Interviewer: Which target are we discussing, and what are the starting sequences?

Designer: The target is YqeC from Tepidiphilus, a probable selenium-dependent hydroxylase accessory protein, though the sequence shown may be only one domain of it.

Target: MEERTSALLEALDARRGILAAVGAGGKKTTLYQIFSAHPGRVALTTTTFITDFGPELGAEILIAPEDELEEKVRASRARKVAYATPSDKPGRVAAVSGERIARLHHEGRFDLTLVKADGARSRLLKAPAPHEPNLPEATDTVLLILSLQALGRPLSETIAHRPERVSALTGRALGEPVAIPDFVALYTHENGLLQGTSGKRAIPVLNMIDEDRLLSAARAIAEATLTACPRFERFVLTSLRRPGYLVEVVRR

Starting binder: GKPPLPTSQQVNEVIRILEKAKGDLEAMFQIVKDFMKKNGLEDADALFDMMENALGVDDLEAAGEMPEEDKQLAENLEEVQAMWRAAQ

Predicted complex (target, then binder):
């Protein structure tokens, strides 16, 4: 248990600093796995509107205007804190600015601050719009997340957020089965998941490697991605079916 | 050089104003135009995306939990966004 959670945090560069997730196919799940596994003082927050934090998170939940968050975070002694600003819509919470997140990370004495930095409409793949992601400038590490469950499925709004942009980046026509090169393109294209990440550590993550028979395709994606993009030092394979969430780390 | 993104408070505010337009698409278009000018916003697609996220299009719709009024507003905003793109 402790050894597996240590391996996850090391694989994702998730021991300290500000770590953001972009992409699709399990961003919330990945952030929650890190949040739960971390032994220290950890914050979870967002730069987009998201669904309200649930009690399953096991965190002190601080929802207040940004100027009030600072005092609440300084006063908090909880190891696990989730914070955001209020939304006018029931069941929603609103974003915290990147500058505020950086201040709260330091003044709240967090070992790690986790940030959900874009929306994905609960899809398996995405390509960003030009304004996405909304990354805090102080972000140290960005996780670039896609789901292997998209492999072989027709490219459409069912499986991808912004499927027309995915098509433009990959060359895969709408309606045609998603293939290994399409994942590689999404991870490595400057207007793909790397958009907005210049100067930060970027770690590609392929999620939902839920069966051993999927490993060969997952490894093929990982190896091609590492070959195509020297910025990446490693590629991480994950699954909720694996205790500790980590399936494998692929290195060049 | 990226244009400033809308704040959550700006998004909350413009949604409140848009709800008063009662589905009048031309009024909604003008509201967005005036709001962007007032607040120095240049990226309309960012504003539309953030409004959709605030209404729950990202995850409440997938869970079947999006209120009908908000679904209707999101649908109307999709049409207003199309009008905006056509006007460019």
């Amino acid at each position: 248990m402790e050894e597996r959670t240590s391996a996850l945090l090391e694989a994702l560069d998730a021991r300290r600093g500000i770590l953001a997730a972009v992409g699709a196919g399990g961003k919330k799940t990945t952030l929650y796995q890190i949040f739960s596994a971390h032994p220290g003082r950890v914050a979870l927050t967002t730069t987009t509107f998201i669904t309200d934090f649930g009690p399953e998170l096991g965190a002190e939940i601080l929802i207040a205007p940004e100027d009030e968050l600072e005092e609440k975070v300084r006063a908090s002694r909880a190891r696990k804190v989730a914070y955001a600003t209020p939304s006018d819509k029931p069941g929603r919470v609103a974003a915290v600015s990147g500058e505020r997140i950086a201040r709260l990370h330091h003044e709240g004495r967090f070992d790690l601050t986790l940030v959900k930095a874009d929306g994905a409409r609960s899809r398996l793949l995405k390509a960003p719009a030009p304004h996405e992601p909304n990354l805090p400038e102080a972000t140290d590490t960005v996780l670039l997340i896609l789901s292997l469950q998209a492999l072989g499925r027709p490219l459409s709004e069912t499986i991808a957020h912004r499927p027309e942009r995915v098509s433009a980046l990959t060359g895969r026509a709408l309606g045609e089965p998603v293939a290994i090169p399409d994942f590689v393109a999404l991870y490595t294209h400057e207007n793909g998941l790397l958009q907005g990440t210049s100067g930060k550590r970027a770690i590609p993550v392929l999620n939902m490697i839920d069966e051993d028979r999927l490993l060969s395709a997952a490894r093929a994606i990982a190896e091609a991605t590492l070959t195509a993009c020297p910025r990446f030092e490693r590629f991480v394979l994950t699954s909720l079916r694996r205790p500790g969430y980590l399936v494998e780390v692929v290195r060049r | 050089g990226k244009p400033p993104l809308p704040t959550s408070q700006q998004v909350n505010e413009v949604i409140r104003i848009l709800e008063k337009a009662k589905g009048d698409l031309e009024a909604m278009f003008q509201i967005v135009k005036d709001f962007m000018k007032k607040n120095g916003l240049e990226d309309a697609d960012a504003l539309f995306d953030m409004m959709e996220n605030a209404l729950g299009v990202d995850d409440l719709e997938a869970a079947g939990e999006m209120p009908e009024e908000d679904k209707q507003l999101a649908e109307n905003l999709e049409e207003v966004q199309a009008m905006w793109r056509a006007a460019q």

Every structure and every outcome we discuss here is computed; none has been measured.

Interviewer: Take the N12K/L55Y mutant, with one substitution on helix 1 and one on helix 3. True or false: the binder is predicted to no longer bind the target as well as the best design so far, which is the starting design.

Designer: True; it is predicted to bind far less well, so the starting design stays. There, the binder's N12 rests against the target's D88, and its L55 lies against the target's K89. With both substitutions the model finds no reliable placement for the binder, so there are no new contacts to read. Lysine should suit an acidic neighbor like D88, so charge alone doesn't explain the loss, and the pair can't tell us which substitution is responsible.

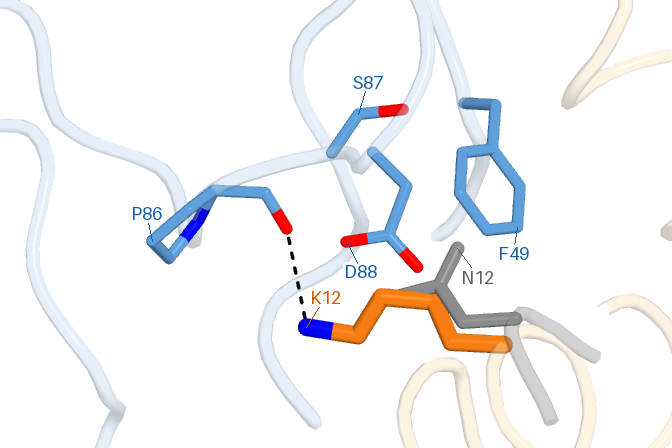
N12K close-up, with the old side chain in gray, the new one in orange and target residues F49, P86, S87 and D88 in blue. These views use one predicted model apiece and draw its polar contacts as dashes; the discussion ignores those that don't recur across predictions.

Interviewer: Next is A54S, on helix 3 of the starting design. Is predicted binding to the target enhanced by this mutant?

Designer: No, it is essentially unaltered in the prediction, and the starting design is kept. A54 sits against the target's F49, and S54 does the same. The backbone of S54 also gains a hydrogen bond to the target's R92, and elsewhere the binder's E78 forms a salt bridge with the target's R121. Those gains bring no predicted benefit. Serine is barely larger than alanine, which probably explains why the site accepts it.

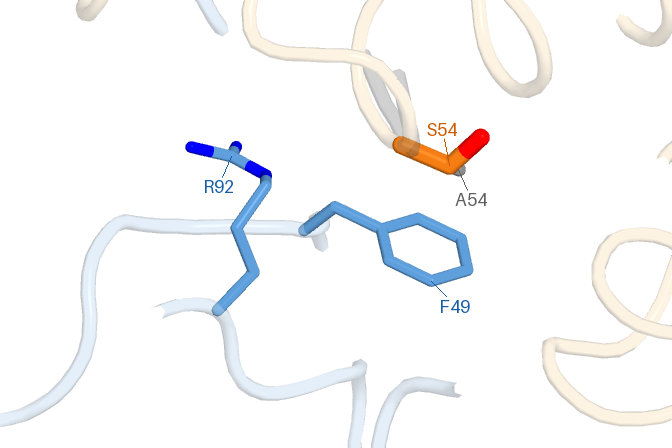
A54S close-up, with target residues F49 and R92.

Interviewer: With respect to the target, is E52K/L55W, both on helix 3, predicted to be an improvement on the best design so far?

Designer: No, it is a large step backward in the prediction, and the starting design remains the best. Before the change, the binder's E52 forms a salt bridge with the target's R121, while L55 covers K89. Afterward, the binder has no dependable modelled position. Lysine at 52 would put a positive charge where a negative one had paired with an arginine, which may well hurt. The larger tryptophan at 55 may hurt too, and the two effects can't be separated.

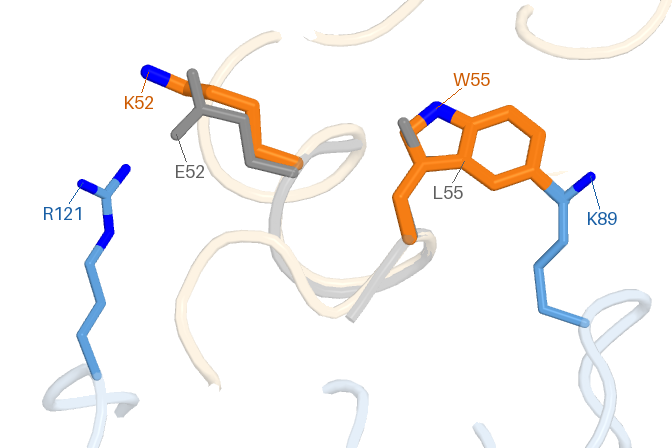
L55W and E52K close-up, with target residues K89 and R121.

Interviewer: Now R16E/A46N, which changes helix 1 and helix 3. True or false: this mutant is predicted to bind the target less tightly than the best design so far does.

Designer: True; it is predicted to bind much less tightly, and the starting design is still carried forward. R16 makes a salt bridge with the target's D88, whereas E16 has no lasting contact with the target. A46 lies against H131, but N46 only grazes it. Some contacts appear elsewhere: K2 bonds to the backbone of P133, M50 reaches F49, and the backbone of L60 bonds to S122. They don't rescue the mutant. Swapping a positive charge for a negative one opposite D88 is a likely contributor, although A46N came along with it.

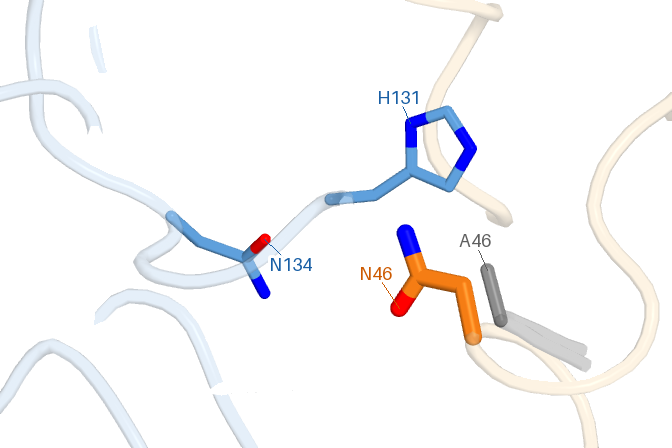
A46N close-up, with target residues H131 and N134.

Interviewer: Back to position 12 on helix 1, this time with N12Q alone. True or false: the binder is predicted to no longer bind the target as well as the best design so far.

Designer: False; it is predicted to bind better, so N12Q becomes the best design so far. N12 touches only D88. Q12 touches F49, S87 and D88, and its side chain also hydrogen-bonds to the backbone of D88. The binder's L5 loses its contact with N134, evidently a tolerable price. Glutamine keeps asparagine's amide on a longer side chain, and that extra reach probably accounts for the wider contact.

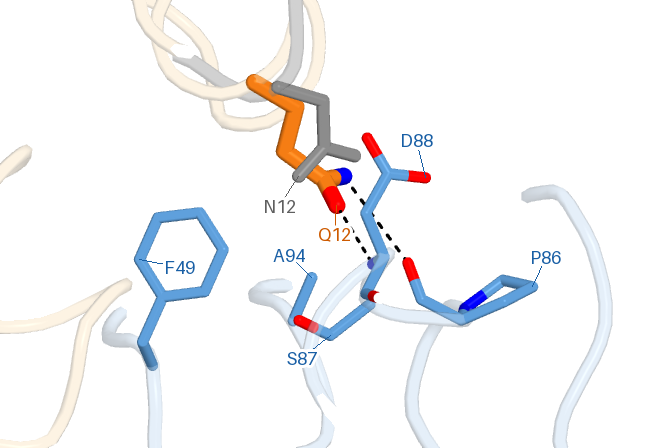
N12Q close-up, with target residues F49, P86, S87, D88 and A94.

Interviewer: On top of Q12, consider L5I/A46E, in the first loop and helix 3. Is predicted binding to the target enhanced by this mutant?

Designer: No, it is diminished in the prediction, and the N12Q design stays the best. L5 sits against the target's H131, while I5 moves to N134. Residue 46 stays against H131 as either alanine or glutamate. The contacts don't show much of a loss, so they don't really explain the result, and nothing here separates the two substitutions.

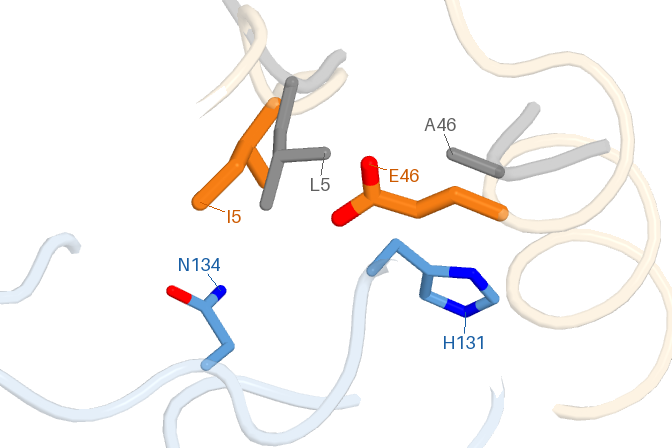
L5I and A46E close-up, with target residues H131 and N134.

Interviewer: S8G removes a side chain on helix 1. With respect to the target, is it predicted to be an improvement on the best design so far?

Designer: No, the prediction is a step backward, and the N12Q design is kept. S8 rests on the target's F49, and its side chain hydrogen-bonds to the backbone of A95. G8 has no side chain to make that bond and scarcely meets F49. Since this is a single substitution, the predicted loss belongs to it, and the missing hydroxyl is the likely reason.

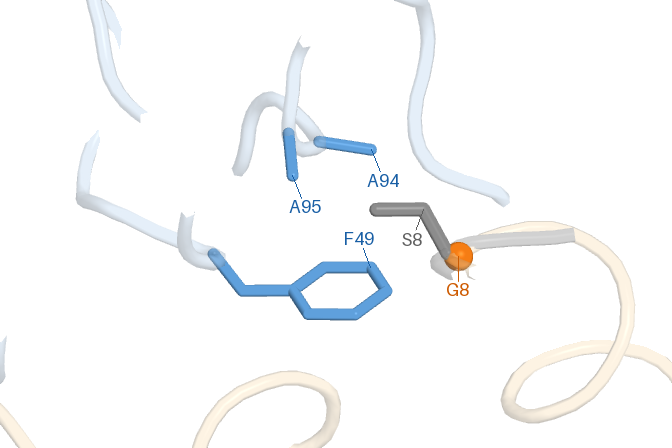
S8G close-up, with target residues F49, A94 and A95.

Interviewer: Q12E turns the new glutamine into a glutamate of similar size. True or false: this mutant is predicted to bind the target less tightly than the best design so far does.

Designer: False; predicted binding is roughly equal, so Q12 is retained. E12 still touches F49, S87 and D88 and still bonds to the backbone of D88. It adds a hydrogen bond to S87, but its negative charge now sits close to that of D88. The added bond and the like charges may offset each other.

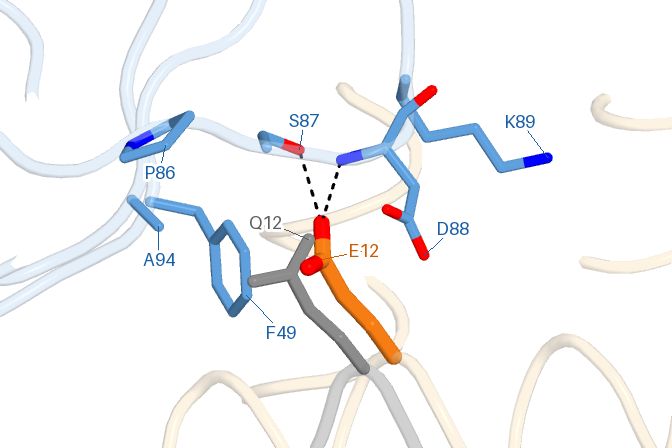
Q12E close-up, with target residues F49, P86, S87, D88, K89 and A94.

Interviewer: Then E26K/M50N, on helices 2 and 3. True or false: with these substitutions, the binder is predicted to no longer bind the target as well as the best design so far.

Designer: False; the prediction is better binding, and both substitutions are carried forward. The contacts don't explain it. Position 26 has no stable contact with the target as either glutamate or lysine, and position 50 makes only slight contact with F49 as either methionine or asparagine. The gain belongs to the pair, and its source stays open.

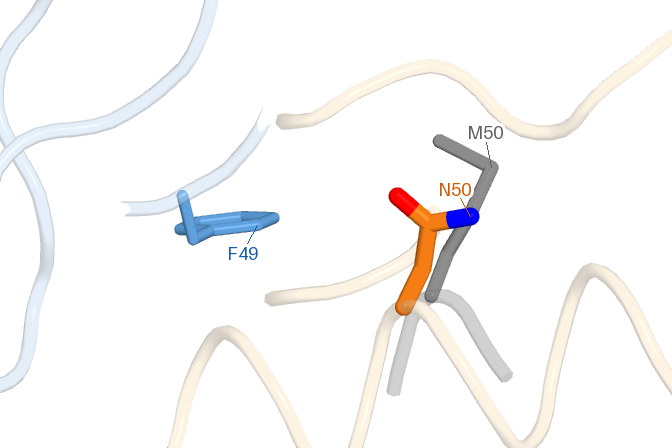
M50N close-up, with target residue F49.

Interviewer: With K26 and N50 in place, S8D/D49T changes helix 1 and helix 3. Is predicted binding to the target enhanced by this mutant?

Designer: No, it is greatly diminished in the prediction, and the best design so far is unchanged. D8 keeps S8's contact with F49 and its bond to the backbone of A95. At position 49 more is lost: D49 touches and hydrogen-bonds to H131 and forms a salt bridge with R162, despite lying near the like-charged E132. T49 keeps only a hydrogen bond to R162. L5 gains H131, while Q12 loses S87 and V57 loses R121. Losing the negative charge opposite R162 is a plausible cause, but S8D can't be cleared.

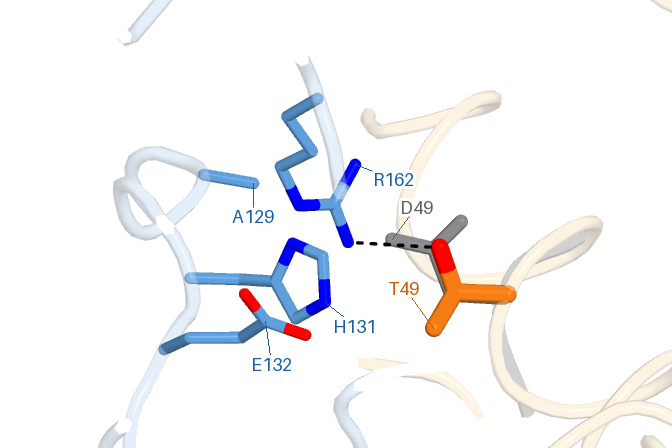
D49T close-up, with target residues A129, H131, E132 and R162.

Interviewer: What about S8R alone, a long, charged side chain on helix 1? With respect to the target, is it predicted to be an improvement on the best design so far?

Designer: No, it is a large step backward in the prediction, and S8 stays. The serine's contact with F49 and its bond to A95's backbone can't be compared with anything, because the model gives the arginine version no trustworthy pose. This substitution stands alone, so the predicted loss is its own. Arginine is far bulkier than serine, and there may simply be no room for it.

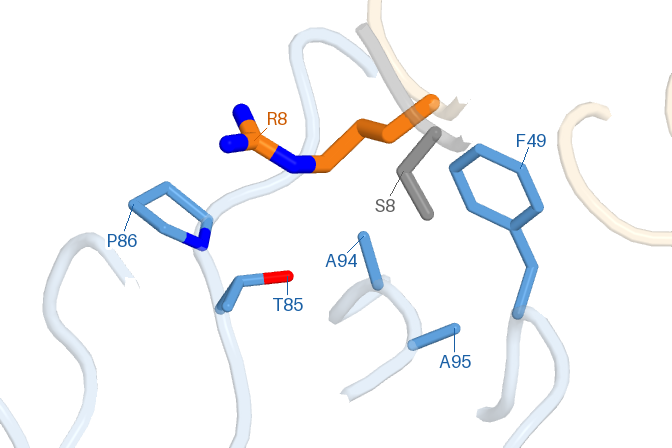
S8R close-up, with target residues F49, T85, P86, A94 and A95.

Interviewer: S8Y/V11W puts two large aromatic residues on helix 1. True or false: this mutant is predicted to bind the target less tightly than the best design so far does.

Designer: True; it is predicted to bind far less tightly, and the best design so far stands. S8 and V11 both lie against the target's F49, and S8 also bonds to the backbone of A95. With Y8 and W11, the predicted complex is too uncertain to interpret. Aromatic rings can pair well with a phenylalanine, but here the added bulk is probably too much. Which ring does more harm is unknown.

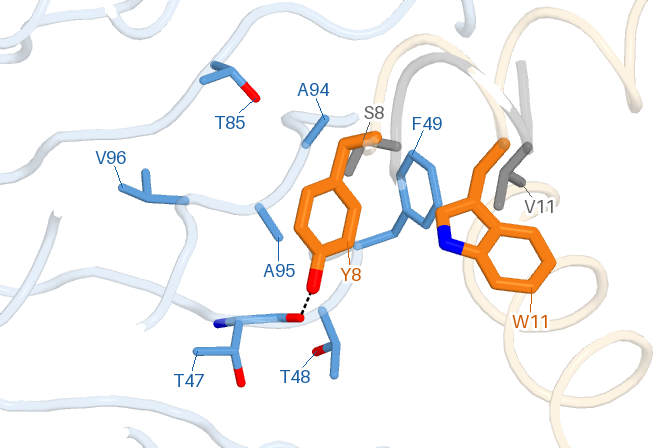
S8Y and V11W close-up, with target residues T47, T48, F49, T85, A94, A95 and V96.

Interviewer: D59E lengthens an acidic side chain in the loop after helix 3. True or false: with it, the binder is predicted to no longer bind the target as well as the best design so far.

Designer: False; it is predicted to bind better, and E59 joins the best design so far. D59 has one hydrogen bond, to T51. E59 bonds to both the side chain and the backbone of T51, touches I50, and forms salt bridges with K28 and K116. Nearby, D58 trades its salt bridge with R92 for one with K116, and Q12 gains a bond to the backbone of P86. L55 leaves K89, and its backbone replaces that of N53 in bonding to R92. Glutamate's extra length likely lets the same charge reach the two lysines.

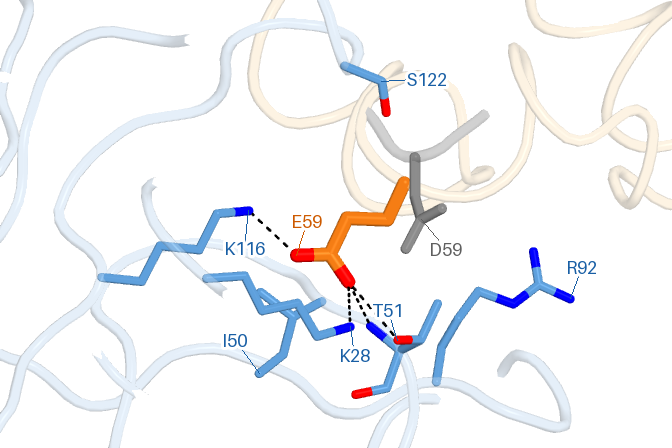
D59E close-up, with target residues K28, I50, T51, R92, K116 and S122.

Interviewer: E59R reverses the charge at that position. Is predicted binding to the target enhanced by this mutant?

Designer: No, it is greatly diminished in the prediction, and E59 is kept. E59's salt bridges with K28 and K116 disappear, as do its contacts with I50 and T51. R59 instead bonds to the backbone of P90 and lies against R92. D58 returns to R92 and loses K116, and Q12 loses its bond to P86. A positive side chain is a poor match for a patch containing two lysines, which likely explains the drop.

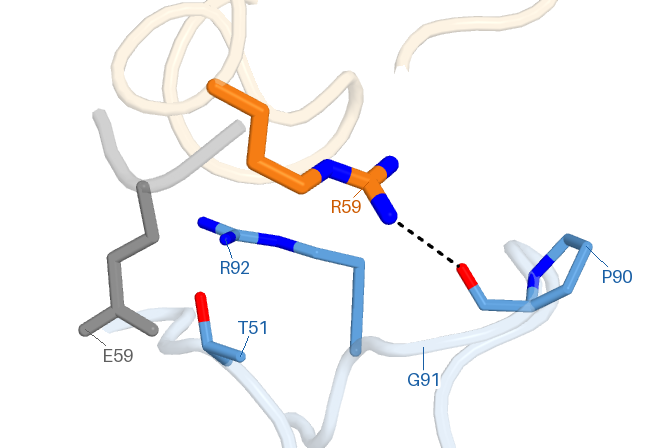
E59R close-up, with the old binder laid onto the new pose and target residues T51, P90, G91 and R92.

Interviewer: And Q12K/A46M, on helices 1 and 3? With respect to the target, is it predicted to be an improvement on the best design so far?

Designer: No, the prediction is a large step backward, and the D59E design stays the best. K12 still touches F49, S87 and D88 and still bonds to the backbone of P86, but it loses the bond to the backbone of D88. M46 remains against H131, as A46 was, and E59 gains contact with T51. One lost hydrogen bond seems too little to explain so large a drop, and the pair leaves the blame unassigned.

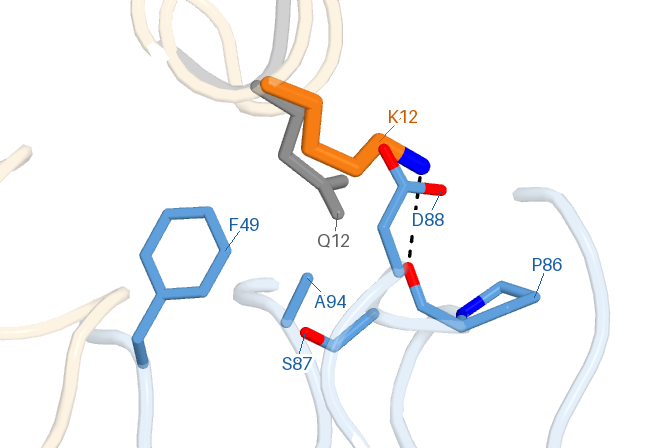
Q12K close-up, with target residues F49, P86, S87, D88 and A94.

Interviewer: Which design ends up as the overall best?

Designer: The one carrying N12Q, E26K, M50N and D59E, which is predicted to bind far better than the starting design.

Final binder: GKPPLPTSQQVQEVIRILEKAKGDLKAMFQIVKDFMKKNGLEDADALFDNMENALGVDELEAAGEMPEEDKQLAENLEEVQAMWRAAQ

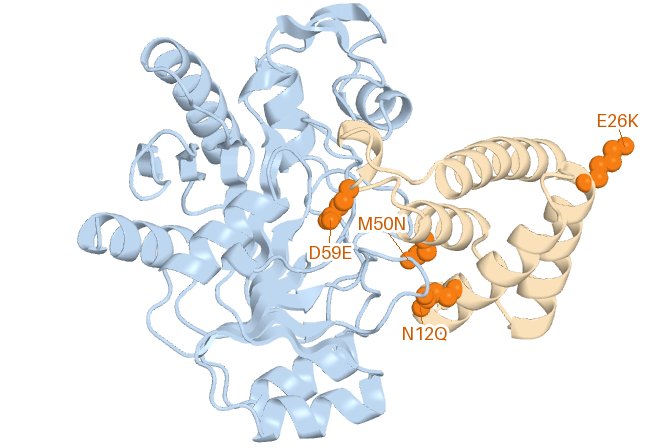
The whole final complex, with the target in pale blue, the binder in pale orange and the side chains that differ from the start as orange spheres.

Interviewer: So what does this target want from a binder?

Designer: The predictions favor a close-fitting helix 1 against F49. Position 8 wants a small side chain that can hydrogen-bond to the backbone of A95: glycine does worse, and arginine much worse. V11 also rests on F49, and its only replacement, tryptophan, failed alongside S8Y. Position 12 wants a side chain of glutamine's length that bonds to the backbone of D88. Glutamate does equally well, while lysine appears only in two failing pairs.

Charge matters around the rim. Position 59 wants glutamate, long enough to reach K28 and K116, and arginine there is to be avoided. The modelled contacts also support keeping D58 near K116, R16 opposite D88, E19 and D70 near K89, and D49 facing H131 and R162. Of these, only R16 and D49 were changed, each in a losing pair, so their importance is likely rather than shown.

On helix 3, position 54 accepts alanine or serine against F49. Large aromatics at 55 are best avoided, though both were tried only in pairs. Alanine at 46 is the safe choice beside H131, since asparagine, glutamate and methionine all appear in losing pairs. The gain from E26K/M50N is worth keeping, but as a pair whose benefit the contacts leave unexplained.